A helical minibinder for the VRR-NUC domain protein of an unclassified Rathayibacter

This site asks a binder to do two things at once. Greasy leucines and valines want nonpolar cover, while the arginines, lysine and acids scattered among them want partners of opposite charge. A side chain that satisfies one neighbour can easily offend the next. The target is a VRR-NUC domain-containing protein, and the chain used may be only one domain of it. The binder is an 89-residue minibinder.

Target sequence: MAAIQQVPNLTVAEYNLLRAKQTTEAGLQREVIARAELRRWMSYHTHDSRRSNPGYPDLHLVHPGAGLSLFLELKTHTGRVRPEQRTWIDALRATGHRAYLVRPLDLFEGTVDHLLDPRNAATWPGETA

Starting binder: DEDDDDDEDMEYFKRIMAILMKALARELRYGASKEDEEEAERLFRRFFELVEEGEDDDDFEEEVDELIDEMLQLIFRLRARRERRRRRR

A model of the two together, with the target as the first chain:
């Protein structure tokens, strides 16, 4: 349970991994939304997946000031992408939308902050064309 | 190529493993028993097996979690031994 309290001298990378293992999808969502709101993104999330089409992304972020839209699928550190989620992500990408998978290491190692900075729109990772 | 639907999941798993393999390799250089080296070799082989098998439903996620825990346990055990050795100086 409290394994972190007994670990000697963690590196930053080890610490981030341990945090990632302990991060729930709900916790990840909360952190991503908080960071997005600090950067003036508006957010919508699908809280009850039973009432949504299967696989639709968890989070839609809109930055009115920059004219940007971003879809995020959130997973725990070992959570895999389900086929219906892949279908939606691929379809969104194929129709010109920016859709990404986000996991806890992305939060702790700076990828989320990179995605949420509207000045980085041309360099968004994993997105081509 | 063969696992294109799972490429993003597998890339994330590989990022986790790179962190662990680097940390383990560092600790092994500070002195490890033959038993520790054999355990490390087993864990590395298990990693490559998981990469080759790709995802299965519950088995992949559980096996990845177990592998991460086992690698962390070995790393921390070796580090604790190194820290005790350092204190004696």
């Amino acid at each position: 349970m409290a394994a972190i309290q007994q670990v000697p001298n963690l590196t930053v990378a080890e610490y981030n991994l341990l945090r990632a293992k302990q991060t729930t999808e709900a916790g990840l969502q909360r952190e991503v939304i908080a960071r997005a709101e600090l950067r003036r993104w508006m957010s919508y999330h699908t809280h009850d997946s039973r009432r949504s089409n299967p696989g639709y992304p968890d989070l839609h972020l809109v930055h009115p000031g920059a004219g940007l839209s971003l879809f995020l699928e959130l997973k725990t550190h070992t959570g895999r992408v389900r086929p219906e989620q892949r279908t939606w992500i691929d379809a969104l990408r194929a129709t010109g939308h920016r859709a990404y998978l986000v996991r806890p290491l992305d939060l702790f190692e700076g990828t989320v902050d990179h995605l949420l900075d509207p000045r980085n729109a041309a360099t968004w990772p994993g997105e081509t064309a | 190529d063969e696992d294109d639907d799972d490429d993003e999941d597998m890339e994330y798993f590989k990022r986790i493993m790179a962190i662990l393999m680097k940390a383990l390799a560092r600790e092994l250089r500070y002195g490890a028993s033959k038993e520790d080296e054999e355990e490390a070799e087993r864990l590395f082989r298990r990693f490559f097996e998981l990469v080759e098998e790709g995802e299965d439903d519950d088995d992949f996620e559980e096996e990845v979690d177990e592998l991460i825990d086992e690698m962390l346990q070995l790393i921390f055990r070796l580090r604790a031994r190194r820290e005790r050795r350092r204190r004696r100086r």

The structures and every effect on binding described here came from a prediction model; none was measured in a laboratory.

In the starting model, the binder's helices 1 and 3 made the contacts. Helix 1 faced the target's Leu17, His77, Arg103 and Leu105, and helix 3 ran past Lys21, Thr78, Arg80 and the loop around Asn9.

The first round paired two helix 1 swaps, Tyr12Asp/Ile16Val. Tyr12 lay against the target's His77, Arg103 and Leu105, and its side chain hydrogen-bonded to the backbone of Leu105; Ile16 covered Leu17. Tyr12Asp/Ile16Val was predicted to weaken binding to the target greatly, and the running best stood. The model gave no trustworthy placement, so new contacts cannot be read. Aspartate offers no aromatic surface, a likely handicap here, though the pair was not separated.

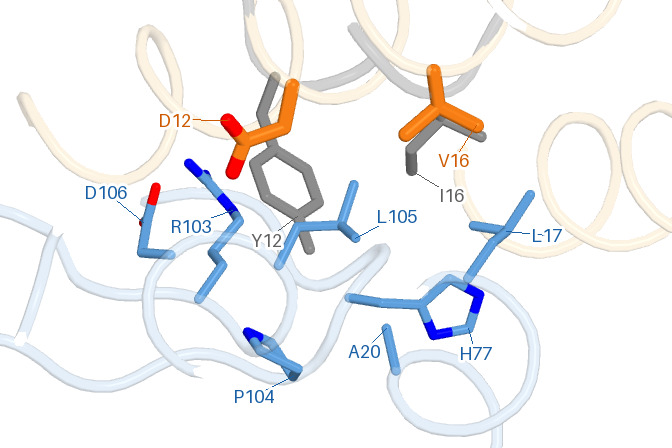
Tyr12Asp/Ile16Val laid onto the earlier design's pose, with old side chains gray, new ones orange, and the target's Leu17, Ala20, His77, Arg103, Pro104, Leu105 and Asp106 blue. The close-ups each come from a single predicted structure, whose polar contacts are dashed; a bond that most other predictions lack is treated as absent in the text.

The next round tried Arg15Gln/Asp57Ser. Arg15, on helix 1, packed on the target's Leu105 and formed salt bridges with Asp106 and Glu109; Asp57, in a loop, only grazed Arg80. Should Arg15Gln/Asp57Ser be adopted, the target would, by prediction, be held far more weakly. The swaps were dropped, again without a reliable pose. Neutral glutamine cannot form arginine's salt bridges, which probably hurt.

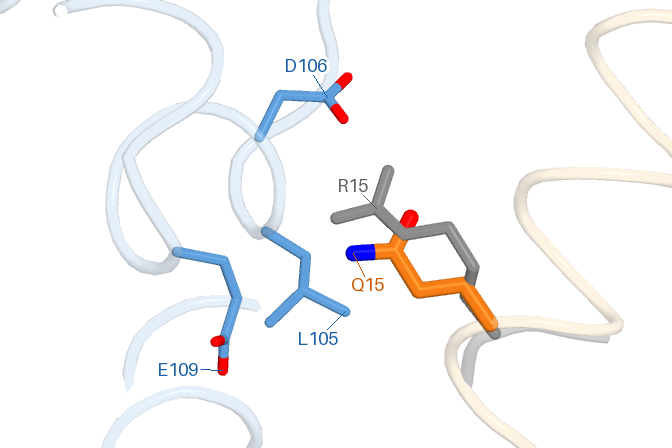
Arg15Gln beside the target's Leu105, Asp106 and Glu109.

Tyr12Leu/Arg15Phe then changed both of those helix 1 positions in the running best, which still had the tyrosine's contacts with His77, Arg103 and Leu105 and the arginine's with Leu105, Asp106 and Glu109. Binding to the target under Tyr12Leu/Arg15Phe was predicted to be severely impaired, so neither swap was kept. No dependable pose emerged. Phenylalanine carries no charge to answer the two acids, a plausible part of the loss.

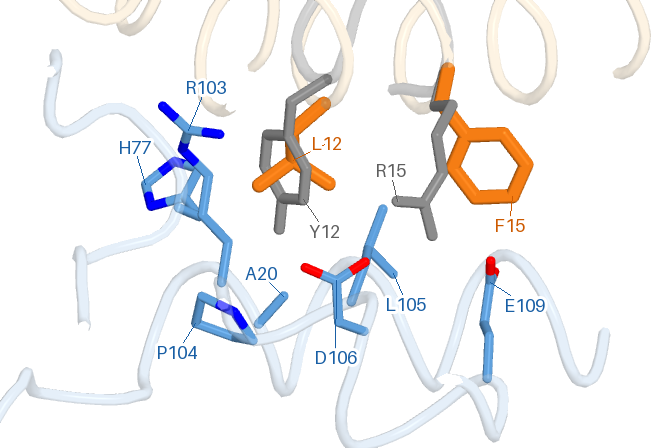
Tyr12Leu/Arg15Phe laid onto the earlier design's pose, near the target's Ala20, His77, Arg103, Pro104, Leu105, Asp106 and Glu109.

Tyr12Phe came next, alone. It kept the ring but removed the hydroxyl, and with it the means to hydrogen-bond to the backbone of the target's Leu105. Once the Tyr12Phe variant was considered, binding was expected to decrease relative to the running best, which stayed in place. The pose was too uncertain to show what replaced the old contacts; the missing hydrogen bond is the simplest suspect.

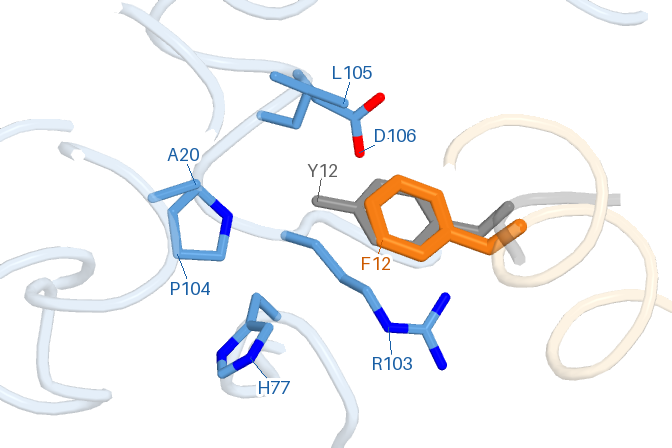
Tyr12Phe near the target's Ala20, His77, Arg103, Pro104, Leu105 and Asp106.

Glu8Pro/Arg84Ala followed. Glu8, on helix 1, bridged to the target's Arg86 and Arg93 and packed on Leu101; Arg84, on helix 3, had no steady contact. Predicted affinity for the Glu8Pro/Arg84Ala variant went up, and it became the running best. Pro8 packed on Val81 and Leu101, and the backbone of the binder's Asp6 now hydrogen-bonded to Arg86. Tyr12 lost its bond to the Leu105 backbone, and Val64 its packing on Thr78. Nonpolar proline may suit its nonpolar neighbours, but the two swaps were not tested apart.

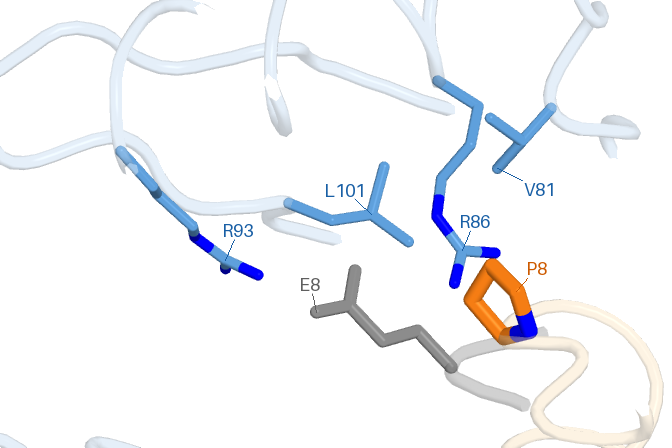
Glu8Pro near the target's Val81, Arg86, Arg93 and Leu101.

Ile68Glu was a single swap on helix 3, where the isoleucine packed on the target's Lys21 and His77. Ile68Glu was predicted to strengthen binding to the target, and it was carried forward. Glu68 kept that packing and added a salt bridge with Lys21 and a hydrogen bond to His77. Nearby, Val64 returned to Thr78, the backbone of Asp65 bonded to Lys21, and Leu72 reached Leu17, while Arg15 stopped packing on Leu105. A negative charge beside a lysine is the likely reason for the gain.

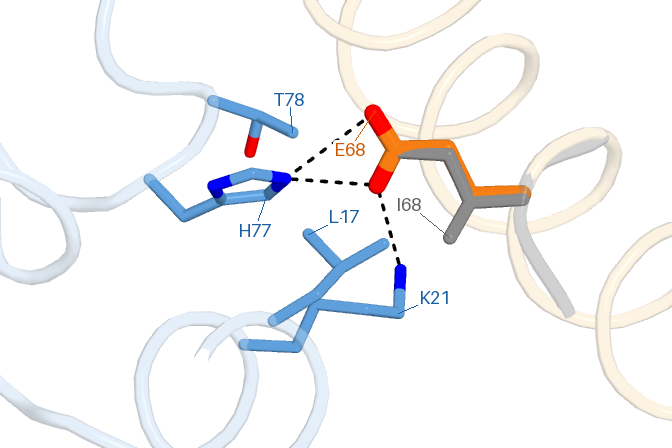
Ile68Glu near the target's Leu17, Lys21, His77 and Thr78.

Leu72Ile, one turn further along helix 3, altered a leucine that packed on the target's Leu17 and Lys21. Should Leu72Ile be adopted, the target would, by prediction, be held equally tightly; the running best kept its leucine. Ile72 covered Leu18 instead of Leu17 and stayed on Lys21. Pro8 regained Leu101, while Val64, Asp65 and Glu68 each gave up a contact. The two side chains are similar in size and greasiness, which fits the result.

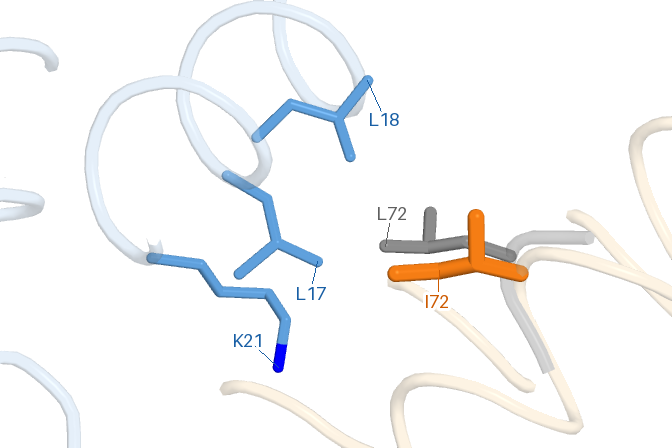
Leu72Ile near the target's Leu17, Leu18 and Lys21.

Tyr12Phe/Leu20Ile/Glu55Gln came as a trio. Tyr12 now hydrogen-bonded to the target's His77 and packed on it and Arg103, Leu20 covered Leu17, and the backbone of loop residue Glu55 bonded to Arg80. Binding to the target under Tyr12Phe/Leu20Ile/Glu55Gln was predicted to be impaired, and the trio was set aside. Phe12 swapped its hydrogen bond for packing on Leu105, and Ile20 and Gln55 kept their contacts. Asp7 gained a salt bridge with Arg86, but Pro8 left Val81 and Arg15 lost its bridge to Glu109. That last loss may have contributed; no single swap can be blamed.

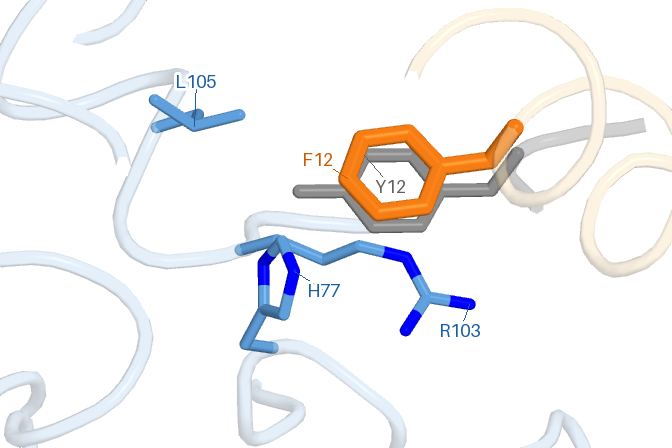
Tyr12Phe near the target's His77, Arg103 and Leu105.

Asp65Glu/Glu68Phe/Leu72Ile altered three helix 3 positions. Asp65 held the target's Lys21 through both a salt bridge and its backbone, Glu68 paired with Lys21 and His77, and Leu72 covered Leu17 and Lys21. Once the Asp65Glu/Glu68Phe/Leu72Ile variant was considered, binding was expected to decrease greatly relative to the running best, which was retained. Glu65 kept only the salt bridge, Phe68 packed on His77 and Thr78, and Ile72 moved to Leu18. Phe68 cannot pair with the lysine's charge, a probable cost. Leu72Ile had been neutral alone, but the other two were not separated.

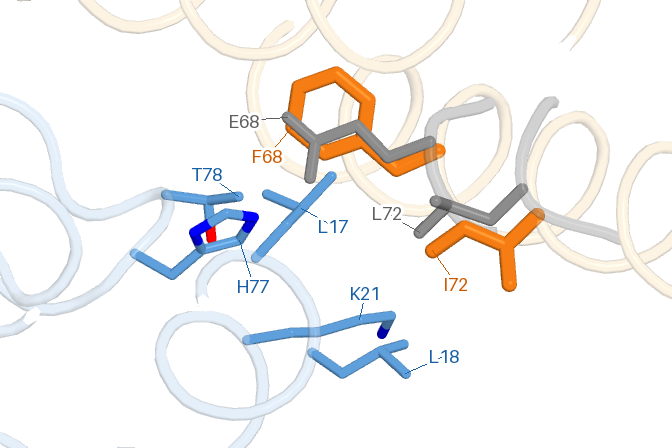
Glu68Phe/Leu72Ile near the target's Leu17, Leu18, Lys21, His77 and Thr78.

Tyr12Phe/Glu55Ser/Asp57Ser joined the helix 1 aromatic to two loop positions. Tyr12 bonded to the target's His77 and packed on it and Arg103; Glu55 bonded to Arg80 through its backbone, and Asp57 hardly met that arginine. Predicted affinity for the Tyr12Phe/Glu55Ser/Asp57Ser variant went up, making it the running best. Phe12 added Leu105 to its packing, Ser55 kept its backbone bond, and Ser57 gained one to Arg80, which may have helped. Val64 and Glu68 each lost some packing. Since Tyr12Phe had fared badly alone in the starting design, its effect seems to depend on its surroundings.

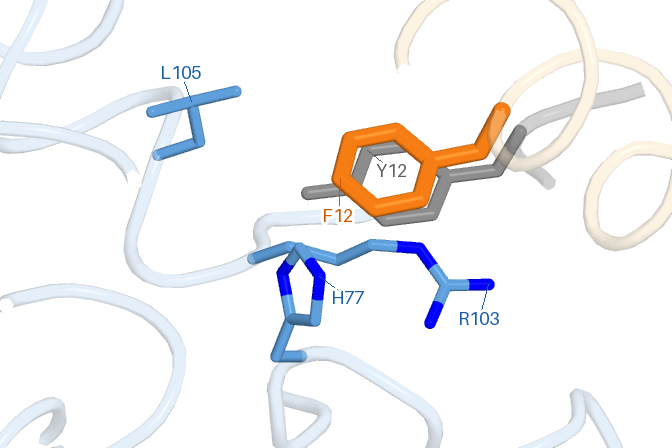
Tyr12Phe near the target's His77, Arg103 and Leu105.

Pro8Ile/Glu68His/Arg79Asn touched both helices. Pro8 packed on the target's Val81, Glu68 held Lys21 and His77, and Arg79 bridged to Glu14 and bonded to the backbone of Asn9. Pro8Ile/Glu68His/Arg79Asn was predicted to weaken binding to the target greatly, and none of it was kept. The model settled on no credible pose. Asparagine cannot replace arginine's charge opposite Glu14, one likely factor among three inseparable swaps.

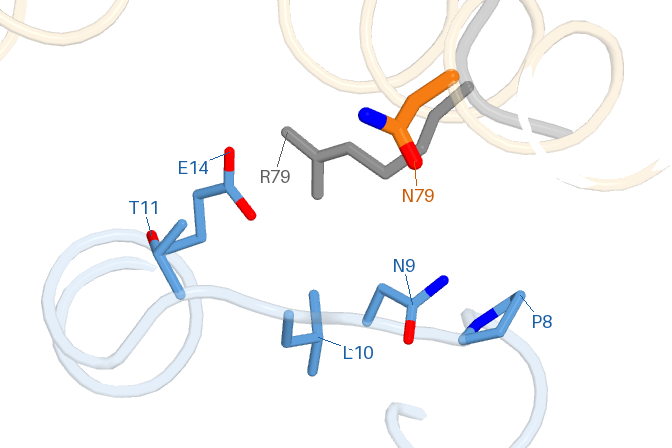
Arg79Asn laid onto the earlier design's pose, near the target's Pro8, Asn9, Leu10, Thr11 and Glu14.

Asp7Asn/Phe12Tyr paired a loop residue that brushed the target's Arg86 with the ring packed on His77, Arg103 and Leu105. Should Asp7Asn/Phe12Tyr be adopted, the target would, by prediction, be held equally tightly, so the running best was unchanged. Asn7 still only brushed Arg86. Tyr12 regained its hydrogen bond to His77 but left Leu105, a trade that may have balanced out.

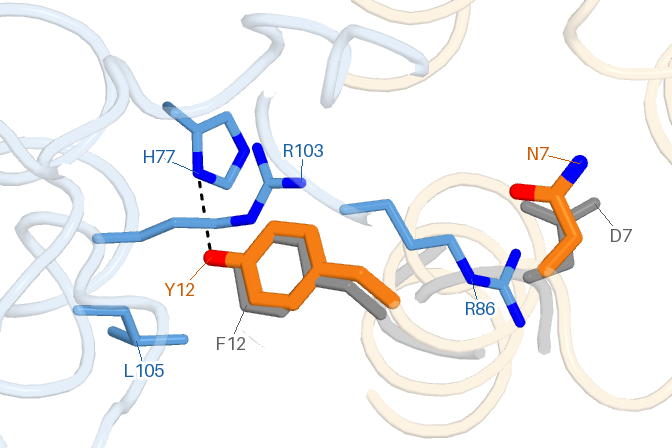
Asp7Asn/Phe12Tyr near the target's His77, Arg86, Arg103 and Leu105.

Asp7Tyr/Arg15His returned to the same loop residue, still lightly touching the target's Arg86, and to Arg15, which bridged to Glu109. Binding to the target under Asp7Tyr/Arg15His was predicted to be impaired, and both swaps were discarded. Tyr7 skimmed Val81, and His15 found no steady contact. The lost salt bridge is the likelier cause, though the pair was not split.

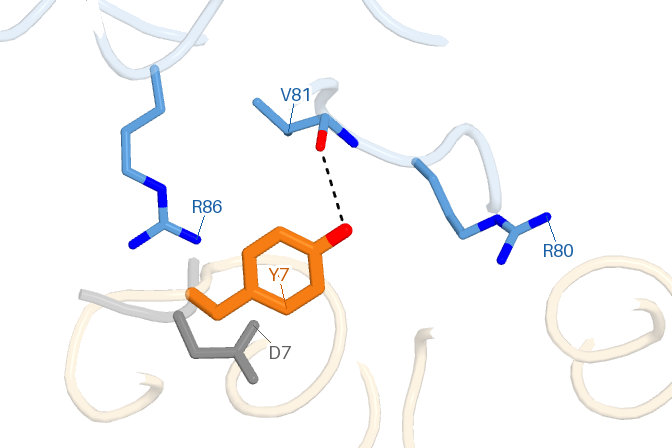
Asp7Tyr near the target's Arg80, Val81 and Arg86.

Leu20Met/Phe76Tyr changed two nonpolar contacts. Leu20 covered the target's Leu17 from helix 1; Phe76, on helix 3, packed on Val7, Leu10, Glu14 and Leu18. Once the Leu20Met/Phe76Tyr variant was considered, binding was expected to decrease greatly relative to the running best, which remained. Met20 kept Leu17, but Tyr76 kept only Val7. A polar hydroxyl probably sits poorly among these mostly greasy neighbours.

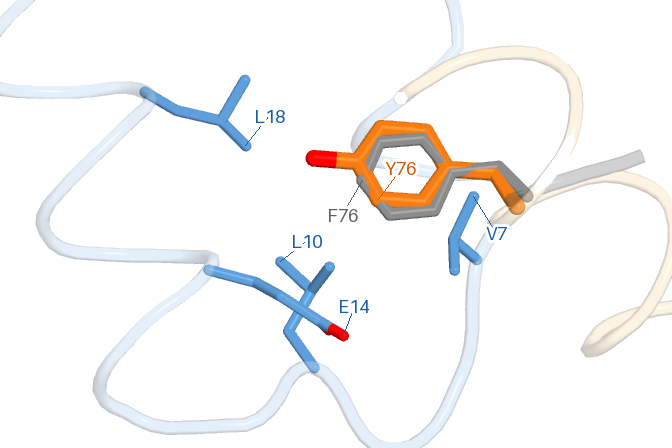
Phe76Tyr near the target's Val7, Leu10, Glu14 and Leu18.

Ile16Val/Asp58Glu combined two conservative swaps. Ile16 packed on the target's Leu17 and His77 from helix 1, while loop residue Asp58 scarcely reached Arg80. Predicted affinity for the Ile16Val/Asp58Glu variant went up, and it became the running best. Val16 held the same two residues and Glu58 stayed at the fringe, so the contacts do not explain the gain.

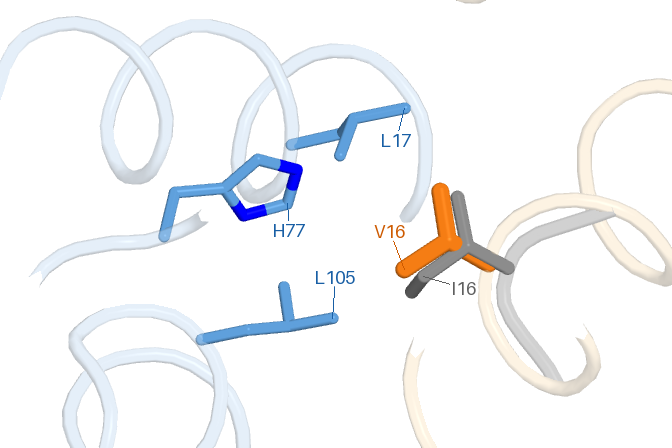
Ile16Val near the target's Leu17, His77 and Leu105.

Glu83Gln tested the far end of helix 3, where the glutamate hydrogen-bonded to the target's Asn9. Glu83Gln was predicted to leave binding to the target unchanged, and the glutamate stayed. Gln83 made only loose contact with Pro8 and Asn9. Asn9 is uncharged, so a negative partner may matter little there.

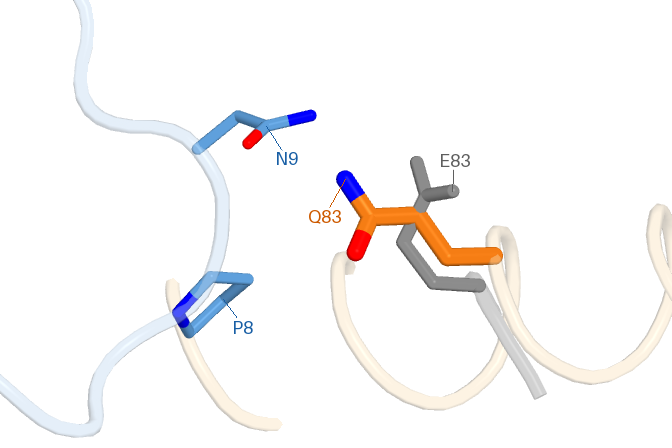
Glu83Gln near the target's Pro8 and Asn9.

Glu58Met/Glu61Thr altered two acids near the target's Arg80. Glu58 barely met it; Glu61, on helix 3, bridged to it, bonded to its backbone and packed on it and Thr78. Should Glu58Met/Glu61Thr be adopted, the target would, by prediction, be held equally tightly, and the running best was left as it was. Met58 lost touch, Thr61 made only slight contact, and Ser57 lost its backbone bond. Asp9 gained a salt bridge with Arg80 and Asp65 packed on Thr78, which may have compensated.

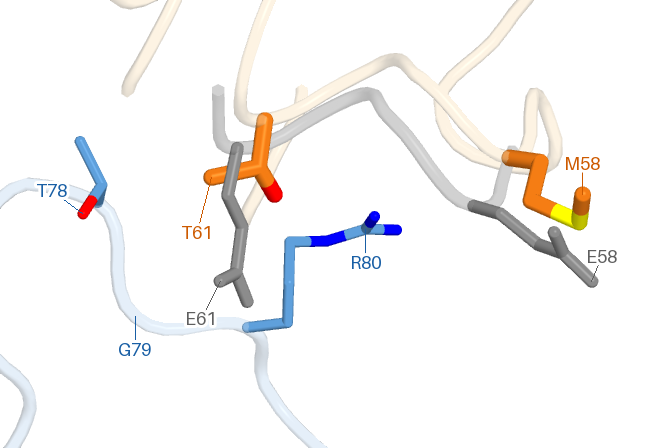
Glu58Met/Glu61Thr near the target's Thr78, Gly79 and Arg80.

The overall best was therefore the design set by Ile16Val/Asp58Glu. It also carried Glu8Pro, Tyr12Phe, Glu55Ser, Asp57Ser, Ile68Glu and Arg84Ala, and was predicted to bind far better than the starting design.

Best design: DEDDDDDPDMEFFKRVMAILMKALARELRYGASKEDEEEAERLFRRFFELVEEGSDSEDFEEEVDELEDEMLQLIFRLRARREARRRRR

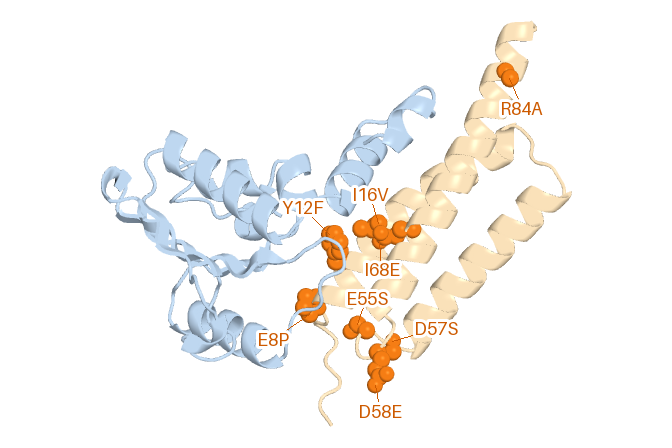
The whole final complex, target pale blue and binder pale orange, with side chains that differ from the start as orange spheres.

For this target, the predictions favor a binder that matches charges around a greasy core. On helix 3, position 68 wants an acid facing the target's Lys21 and His77, the clearest lesson because Ile68Glu was tested alone; phenylalanine and histidine there appeared only in failing trios. Asp65 and Asp69 also hold Lys21, though Asp69 was never varied. Arginine looks best at 15, facing Asp106 and Glu109, and at 79, facing Glu14; every replacement fared worse, but always in company. Position 12 favors an aromatic ring against His77 and Arg103, with the choice between tyrosine and phenylalanine depending on the rest of the design. Phenylalanine at 76 and leucine at 20 suit the nonpolar patch, although their replacements were never isolated. Position 72 accepts leucine or isoleucine, and 16 accepts valine. Proline at 8 and serines at 55 and 57 belong to improved designs, without individual proof. Glu83 seems replaceable by glutamine, and the Glu58 and Glu61 pair by methionine and threonine. What to avoid, on this evidence, is stripping the charges that face Lys21, Glu14, Asp106 and Glu109, or putting a polar group among Val7, Leu10 and Leu18.